# Mutating a nanobody against a DUF6894 family protein

The target is a DUF6894 family protein from Sphingomonadales, possibly a single domain of it. The binding site spans strands, a loop and a helical stretch, where hydrophobic side chains lie among many acidic ones.

Target sequence: MAFASLASGLKTRAPPPRGRSRIMPLYFFDTRDNDDFIEDDMGLDFPNLEAVKVEAARSLAELARDVIPGSVKHRLAVEVRDALGPVLRAMMTFEAVILRTA

Starting nanobody, 118 residues: QVQLVESGGGLVQAGGSLRLSCVVSGSISRAPNMGWYRQAPGKQRELVAAIHFGFLTNYVDSVKGRFTISKDNAKKTVYLQMNSLKPEDTADYFCNLKDFSTGGDAVWGQGTQVTVSS

This is the structural model for those sequences.
């Protein structure tokens, strides 16, 4: 979609599809693990912000399952943005403190 | 080192079906972000379908209802089931992956050609 540069309604557009007259907004789910960052350049369609909140939380849980078994400290985030900019940030911190030392 | 190998392309008549496969080799997380892109002659490469976190899917409008992206974690393989193929679907199809193990940089396969005749 040409969100950049082009005036709304300026281009020749097909009519909205029948039955579903609306295009779902596109959201991008960037992820962080400490200083590591993955930018989402693909995007995901969601009907509204409530659906985005639910999926960001679920995605954060899946991220945690992938990365936590490897070190004792993780600051994890799912950072969601749309065409207008940042939308929400879901975060968690994992820390394991070893209490038995020599 | 992470590598992607696509297969399943070929020549098919309009209305037919193909299933593309993208096999991942190398060490990746359990749920990398993966997608299929295509490039027709004289056109820019475009996203066709994506799967995030192993379960969240998205499609370009022109393929919704006809194409399905899926994955098999045990085989480290992502599929694109393409039904009701149209001549406009003719393109080179490329698999793409982003993961923390690749530093967040995209890894691309070599592509597989799909030709749909009318």

Every complex here is a predicted structure, and every effect on binding is computed from it, not measured. Numbering runs sequentially along each chain, without an antibody scheme. All mutations are in the binder, each made on the best design so far, the incumbent.

## L56Q

Q: Leu56, in the binding loop CDR2, rests against target Leu44, Phe46 and Glu55. What does glutamine do there?

A: The ranking hardly moves, and the starting design stays. Gln56 loses Phe46 but keeps the other contacts, suggesting that a polar side chain can fit.

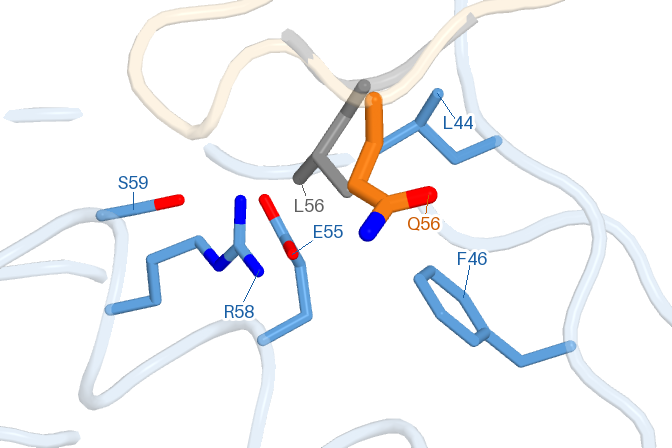
L56Q beside target Leu44, Phe46 and Glu55, with the old side chain gray, the new one orange and target residues blue. Only one of the repeated predictions is pictured each time, with dashes for its possible hydrogen bonds; the text follows the consensus of the predictions, so the two can differ.

## R30P, A31N, H52R, D99Q

Q: In CDR1, Arg30 lies near target Arg65 and Ala31 grazes target Asp66. CDR2's His52 hydrogen-bonds to target Asp40 and touches Met42 and Leu44, while CDR3's Asp99 brushes target Ile38. What if all four change?

A: Computed binding is about level, so none is kept. Arg52 forms a salt bridge with Asp40 and Asn31 a backbone hydrogen bond with Asp66, without net benefit.

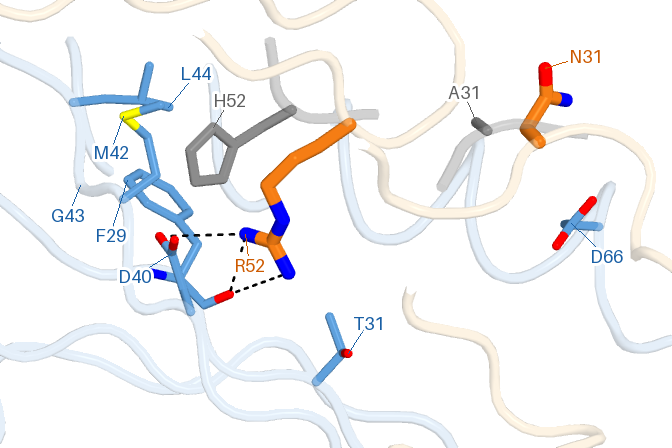
H52R and A31N with target Phe29, Asp40 and Asp66.

## H52R

Q: What if only His52, the partner of target Asp40, becomes arginine?

A: The mutant ranks about the same and is set aside. Arg52 pairs with Asp40 and bonds to the target Phe29 backbone, but lost packing on Met42 and Leu44 may cancel the gain.

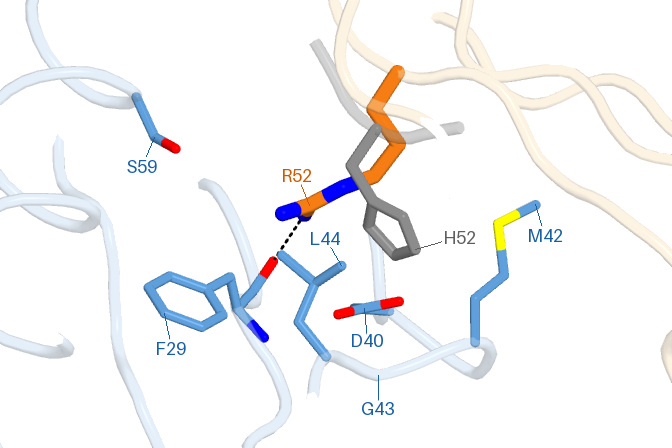
H52R with target Phe29, Asp40, Met42 and Leu44.

## N58K

Q: CDR2's Asn58 hydrogen-bonds to the target Gly43 backbone and touches Leu44. How does lysine compare?

A: It ranks far higher, and N58K joins the incumbent. Lys58 forms a salt bridge with target Asp45 and lies against Leu26, Gly43 and Leu44. Its long carbon chain and positive tip probably suit this hydrophobic patch beside an acid.

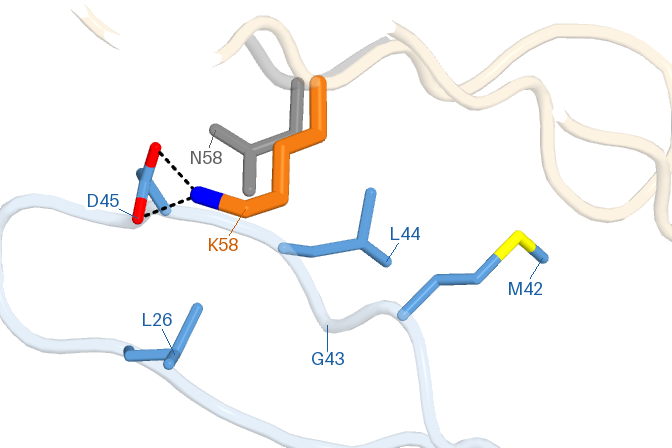
N58K with target Leu26, Leu44 and Asp45.

## S29G

Q: CDR1's Ser29 sits against target Asp66. What happens with glycine?

A: Computed binding drops sharply. Gly29 makes no lasting contact, and packing slips in both other binding loops, perhaps because glycine loosens CDR1.

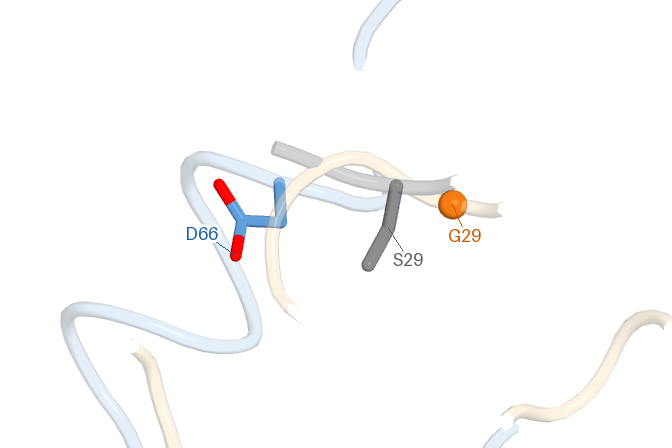
S29G with target Asp66.

## R30E, F55Y, L56N, F100Q

Q: Arg30 now pairs with target Glu62 and Asp66. CDR2's Phe55 covers target Arg58, Ser59 and Glu62, and Leu56 meets target Leu44. CDR3's Phe100 spans a patch including target Phe37, Ile38, Leu63 and Val67. How do these four mutations fare?

A: The mutant ranks far lower, with no reliable binding position. Glu30 may repel the target's acids, but no single mutation can be blamed.

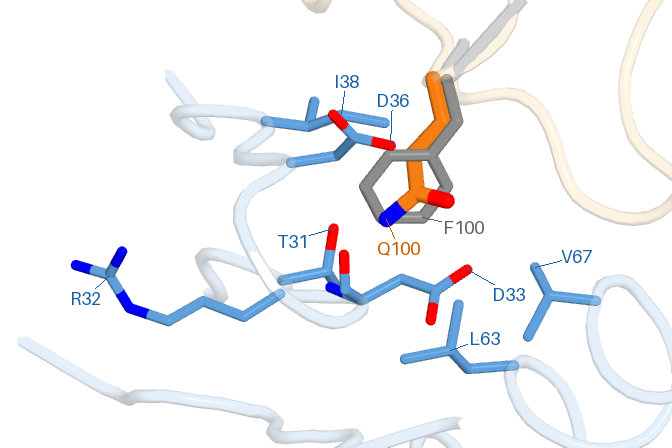
F100Q laid onto the incumbent's pose, with target Ile38, Leu63 and Val67.

## I28V, R30S, M34T, H52Y

Q: In CDR1, Ile28 has no regular partner, Arg30 pairs with target Glu62 and Asp66, and Met34 grazes target Met42. His52 bonds to target Asp40. What comes of replacing them?

A: The modelled interaction gets weaker. Tyr52 retains the Asp40 bond, but Ser30 lacks the salt bridges and the nanobody shifts, pulling its Lys58 off target Leu26 and Leu44. That shift may explain the loss.

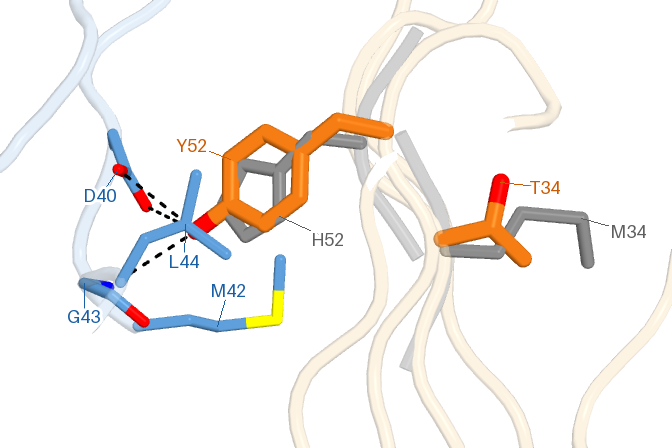
H52Y and M34T with target Asp40, Met42 and Leu44.

## F100L

Q: Phe100 reaches from the target's strands to its helical Leu63 and Val67. What does leucine do?

A: Computed binding goes down steeply. Leu100 touches only target Asp36, Phe37 and Ile38, so in this incumbent it probably leaves the patch underfilled.

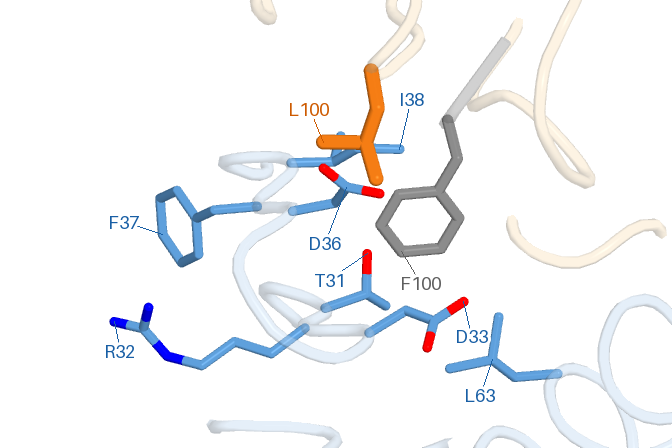
F100L with target Asp36, Phe37, Ile38 and Leu63.

## A50Q, F53Y, L56N, F100Y

Q: In CDR2, Ala50 touches target Met42, Phe53 meets target Phe29, Thr31 and Ser59, and Leu56 meets target Phe46. Phe100 covers target Ile38. What if each becomes more polar?

A: The mutant ranks much lower and cannot be placed with confidence. Burying several polar groups may be costly, though their effects cannot be separated.

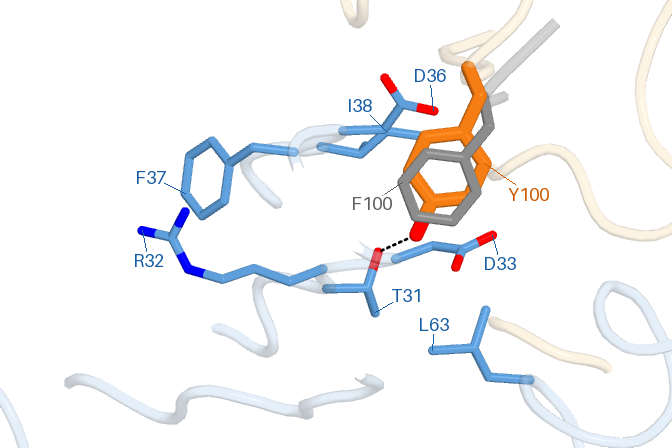
F100Y with target Phe37, Ile38 and Leu63.

## F55H

Q: Phe55 lies along the target helix at Arg58, Ser59 and Glu62. How does histidine's ring compare?

A: The modelled interaction gets much weaker. His55 holds only Arg58, and the lost packing apparently goes uncompensated here.

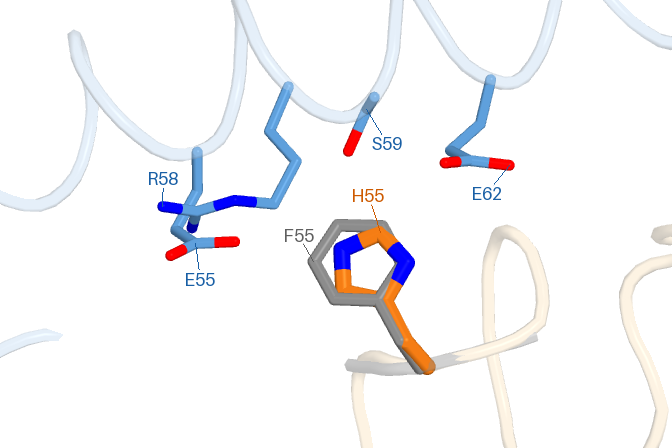
F55H with target Arg58, Ser59 and Glu62.

## F55E

Q: What if glutamate replaces Phe55 against that same helix?

A: This mutant ranks far lower. The glutamate finds no stable contact, plausibly because target Glu55 and Glu62 repel it despite the nearby Arg58.

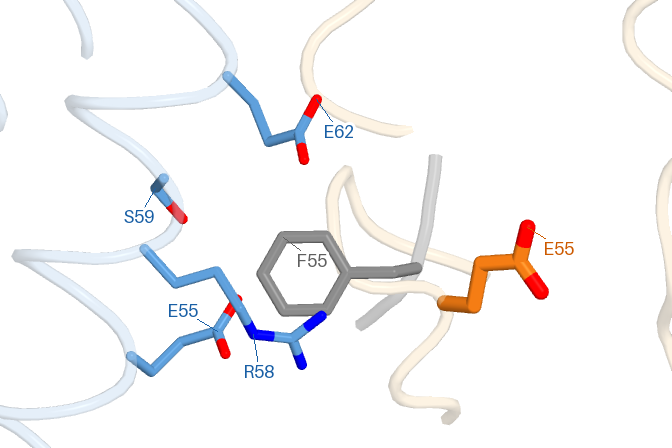
F55E with target Glu55, Arg58 and Glu62.

## R30K, L56G, T57G, F100M

Q: Arg30 pairs with target acids, Leu56 and, faintly, Thr57 touch target Leu44, and Phe100 covers the Ile38 patch. What do these replacements bring?

A: Computed binding falls a long way, and no dependable complex emerges. Consecutive glycines may make CDR2 too flexible, but that is not tested separately.

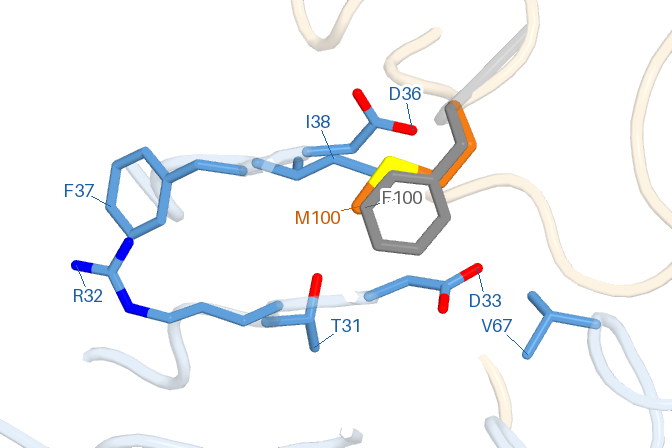
F100M laid onto the incumbent's pose, with target Phe37, Ile38 and Val67.

## A31N

Q: Ala31 just brushes target Asp66. What does asparagine do on its own?

A: It ranks far lower. Asn31 makes a backbone hydrogen bond with Asp66, but binder His52 loses target Asp40 and Leu44, and binder Leu56 loses target Phe46. The cost seems to depend on context, since the earlier combination containing A31N is neutral.

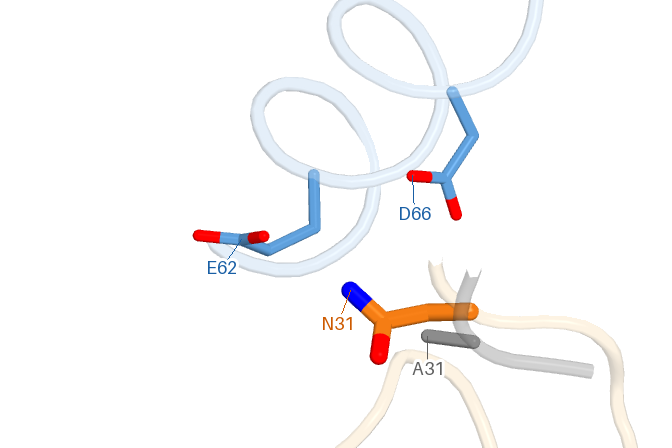
A31N with target Glu62 and Asp66.

## M34W, T57Y, F100A, G104T

Q: Met34 grazes target Met42, Thr57 grazes target Leu44, and CDR3's Gly104 skims target Phe37 and Ile38, which Phe100 covers. What if the first three grow while Phe100 shrinks?

A: The ranking drops heavily, and the binding position becomes uncertain. Crowding and lost packing are both possible, with no contacts to decide between them.

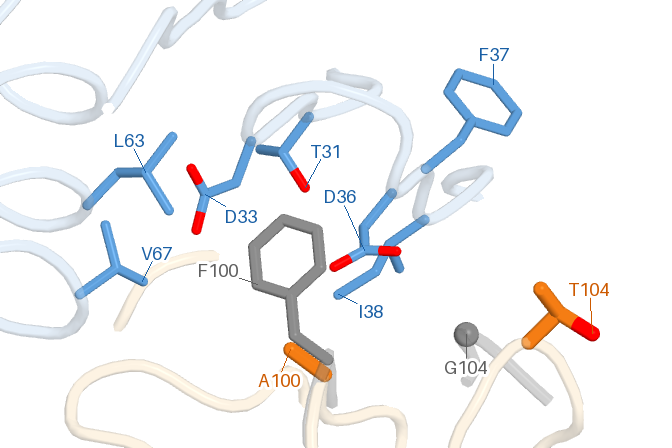
F100A and G104T laid onto the incumbent's pose, with target Phe37 and Ile38.

## A50M, F55W, K58R, F100L

Q: Ala50 meets target Met42, Phe55 the target helix, Lys58 target Asp45, and Phe100 the Ile38 patch. What if each keeps its chemical class but changes size?

A: Computed binding goes far down, with no trustworthy pose. F100L alone is already costly in this incumbent, so the others' effects remain unknown.

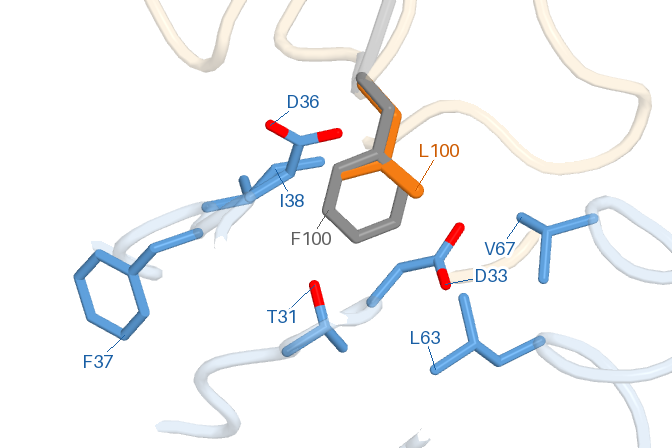
F100L laid onto the incumbent's pose, with target Phe37, Ile38 and Leu63.

## L56I

Q: Leu56 touches target Leu44, Phe46 and Glu55. How does its isomer fare?

A: The modelled interaction weakens greatly. Ile56 misses Phe46, while binder His52 loses its bond to target Asp40 and binder Phe53 leaves target Phe29. Branching nearer the backbone may distort CDR2.

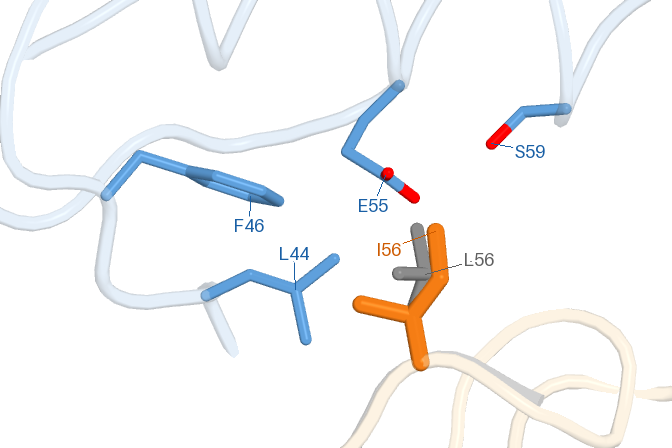
L56I with target Leu44, Phe46 and Glu55.

## L56N

Q: What about asparagine in place of Leu56, among the same target residues?

A: It ranks lower. Asn56 keeps those contacts and adds a hydrogen bond to target Glu55, but its CDR2 neighbours lose target Phe29, Met42 and Gly43. Making that bond with a short side chain may tug the loop out of place.

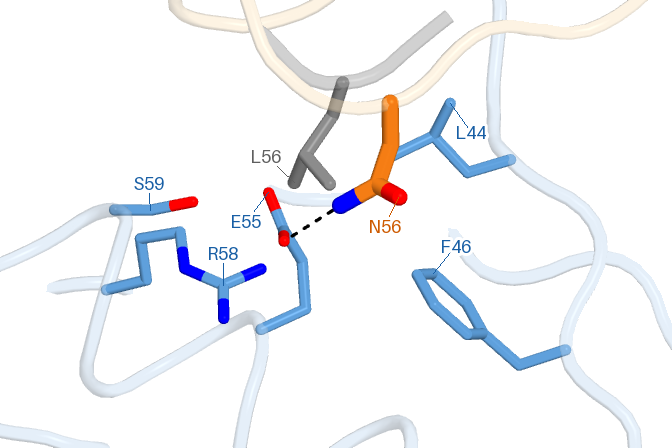
L56N with target Leu44, Phe46 and Glu55.

## R30S, F55K, L56Q, F100L

Q: Arg30 pairs with target Glu62 and Asp66 but lies near the positive Arg65. Phe55 covers the target helix, Leu56 meets target Phe46, and Phe100 fills the Ile38 patch. What happens when they change together?

A: Computed binding goes up sharply, and this mutant becomes the incumbent. Ser30 hydrogen-bonds to target Asp66, and Gln56 to target Glu55 while retaining leucine's packing. Lys55 touches only target Arg58, and Leu100 only target Asp36, Phe37 and Ile38.

Elsewhere, binder Pro32 settles onto target Thr31 and Ile38, and binder Asn33 takes over the bond to target Asp40 from His52. This reseating may compensate for the lost rings. The credit goes to the combination, since on earlier incumbents L56Q alone is neutral and F100L alone ranks far lower.

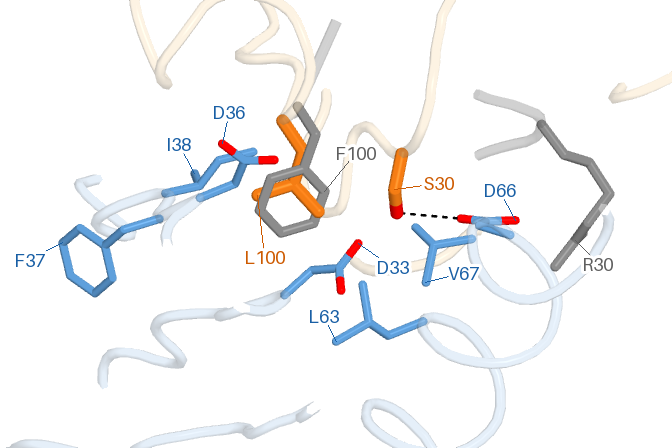
F100L and R30S with target Phe37, Ile38 and Asp66.

## S30N

Q: Ser30 touches and hydrogen-bonds to target Asp66. What does asparagine do there?

A: The mutant ranks far lower, so serine stays. Asn30 touches Asp66 without the hydrogen bond, binder His52 loses a bond to target Ser59, and Leu100 leaves target Phe37. The small hydroxyl probably fits this arrangement better.

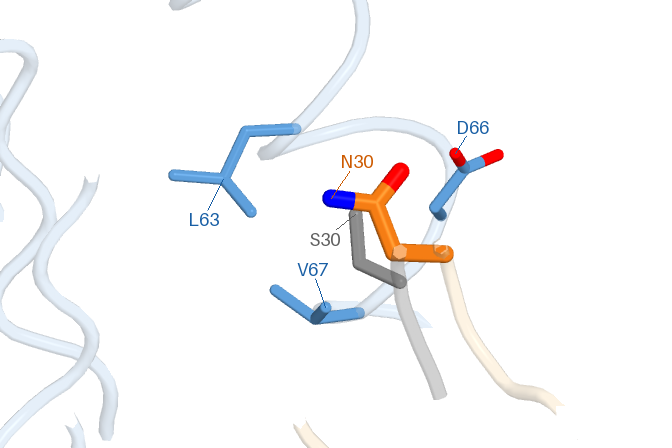
S30N with target Leu63, Asp66 and Val67.

## The final design

The best design carries R30S, F55K, L56Q, N58K and F100L. It ranks far higher than the start, and its interface is predicted with confidence.

Final sequence: QVQLVESGGGLVQAGGSLRLSCVVSGSISSAPNMGWYRQAPGKQRELVAAIHFGKQTKYVDSVKGRFTISKDNAKKTVYLQMNSLKPEDTADYFCNLKDLSTGGDAVWGQGTQVTVSS

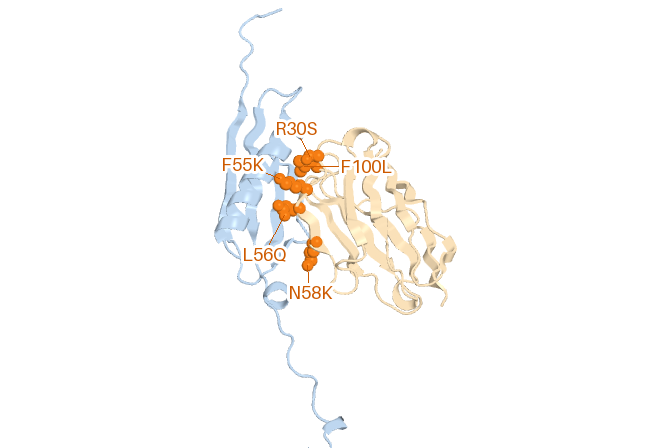
The whole final complex, with the target pale blue, the binder pale orange and side chains that differ from the start as orange spheres.

## What this target wants

The predictions favor hydrophobic packing bordered by partners for the target's acids. The clearest single gain is binder Lys58, which reaches target Asp45. Binder Lys98 likewise pairs with target Asp41, while Ser30, Asn33 and Gln56 hydrogen-bond to target Asp66, Asp40 and Glu55, respectively.

For packing, binder Tyr37, Leu47 and Ala50 surround target Met42, the rings of His52 and Phe53 bridge the target's strands and helix, and Pro32 and Leu100 share target Ile38. Binder positions 55 and 100 prefer phenylalanine over every single replacement tried, and lysine and leucine there come out ahead only together with Ser30 and Gln56.

In the backgrounds tried, the predictions disfavor glycine at binder position 29, asparagine alone at 30, 31 or 56, histidine or glutamate at 55, and isoleucine at 56. They favor judging each new hydrogen bond or salt bridge together with the contacts it displaces.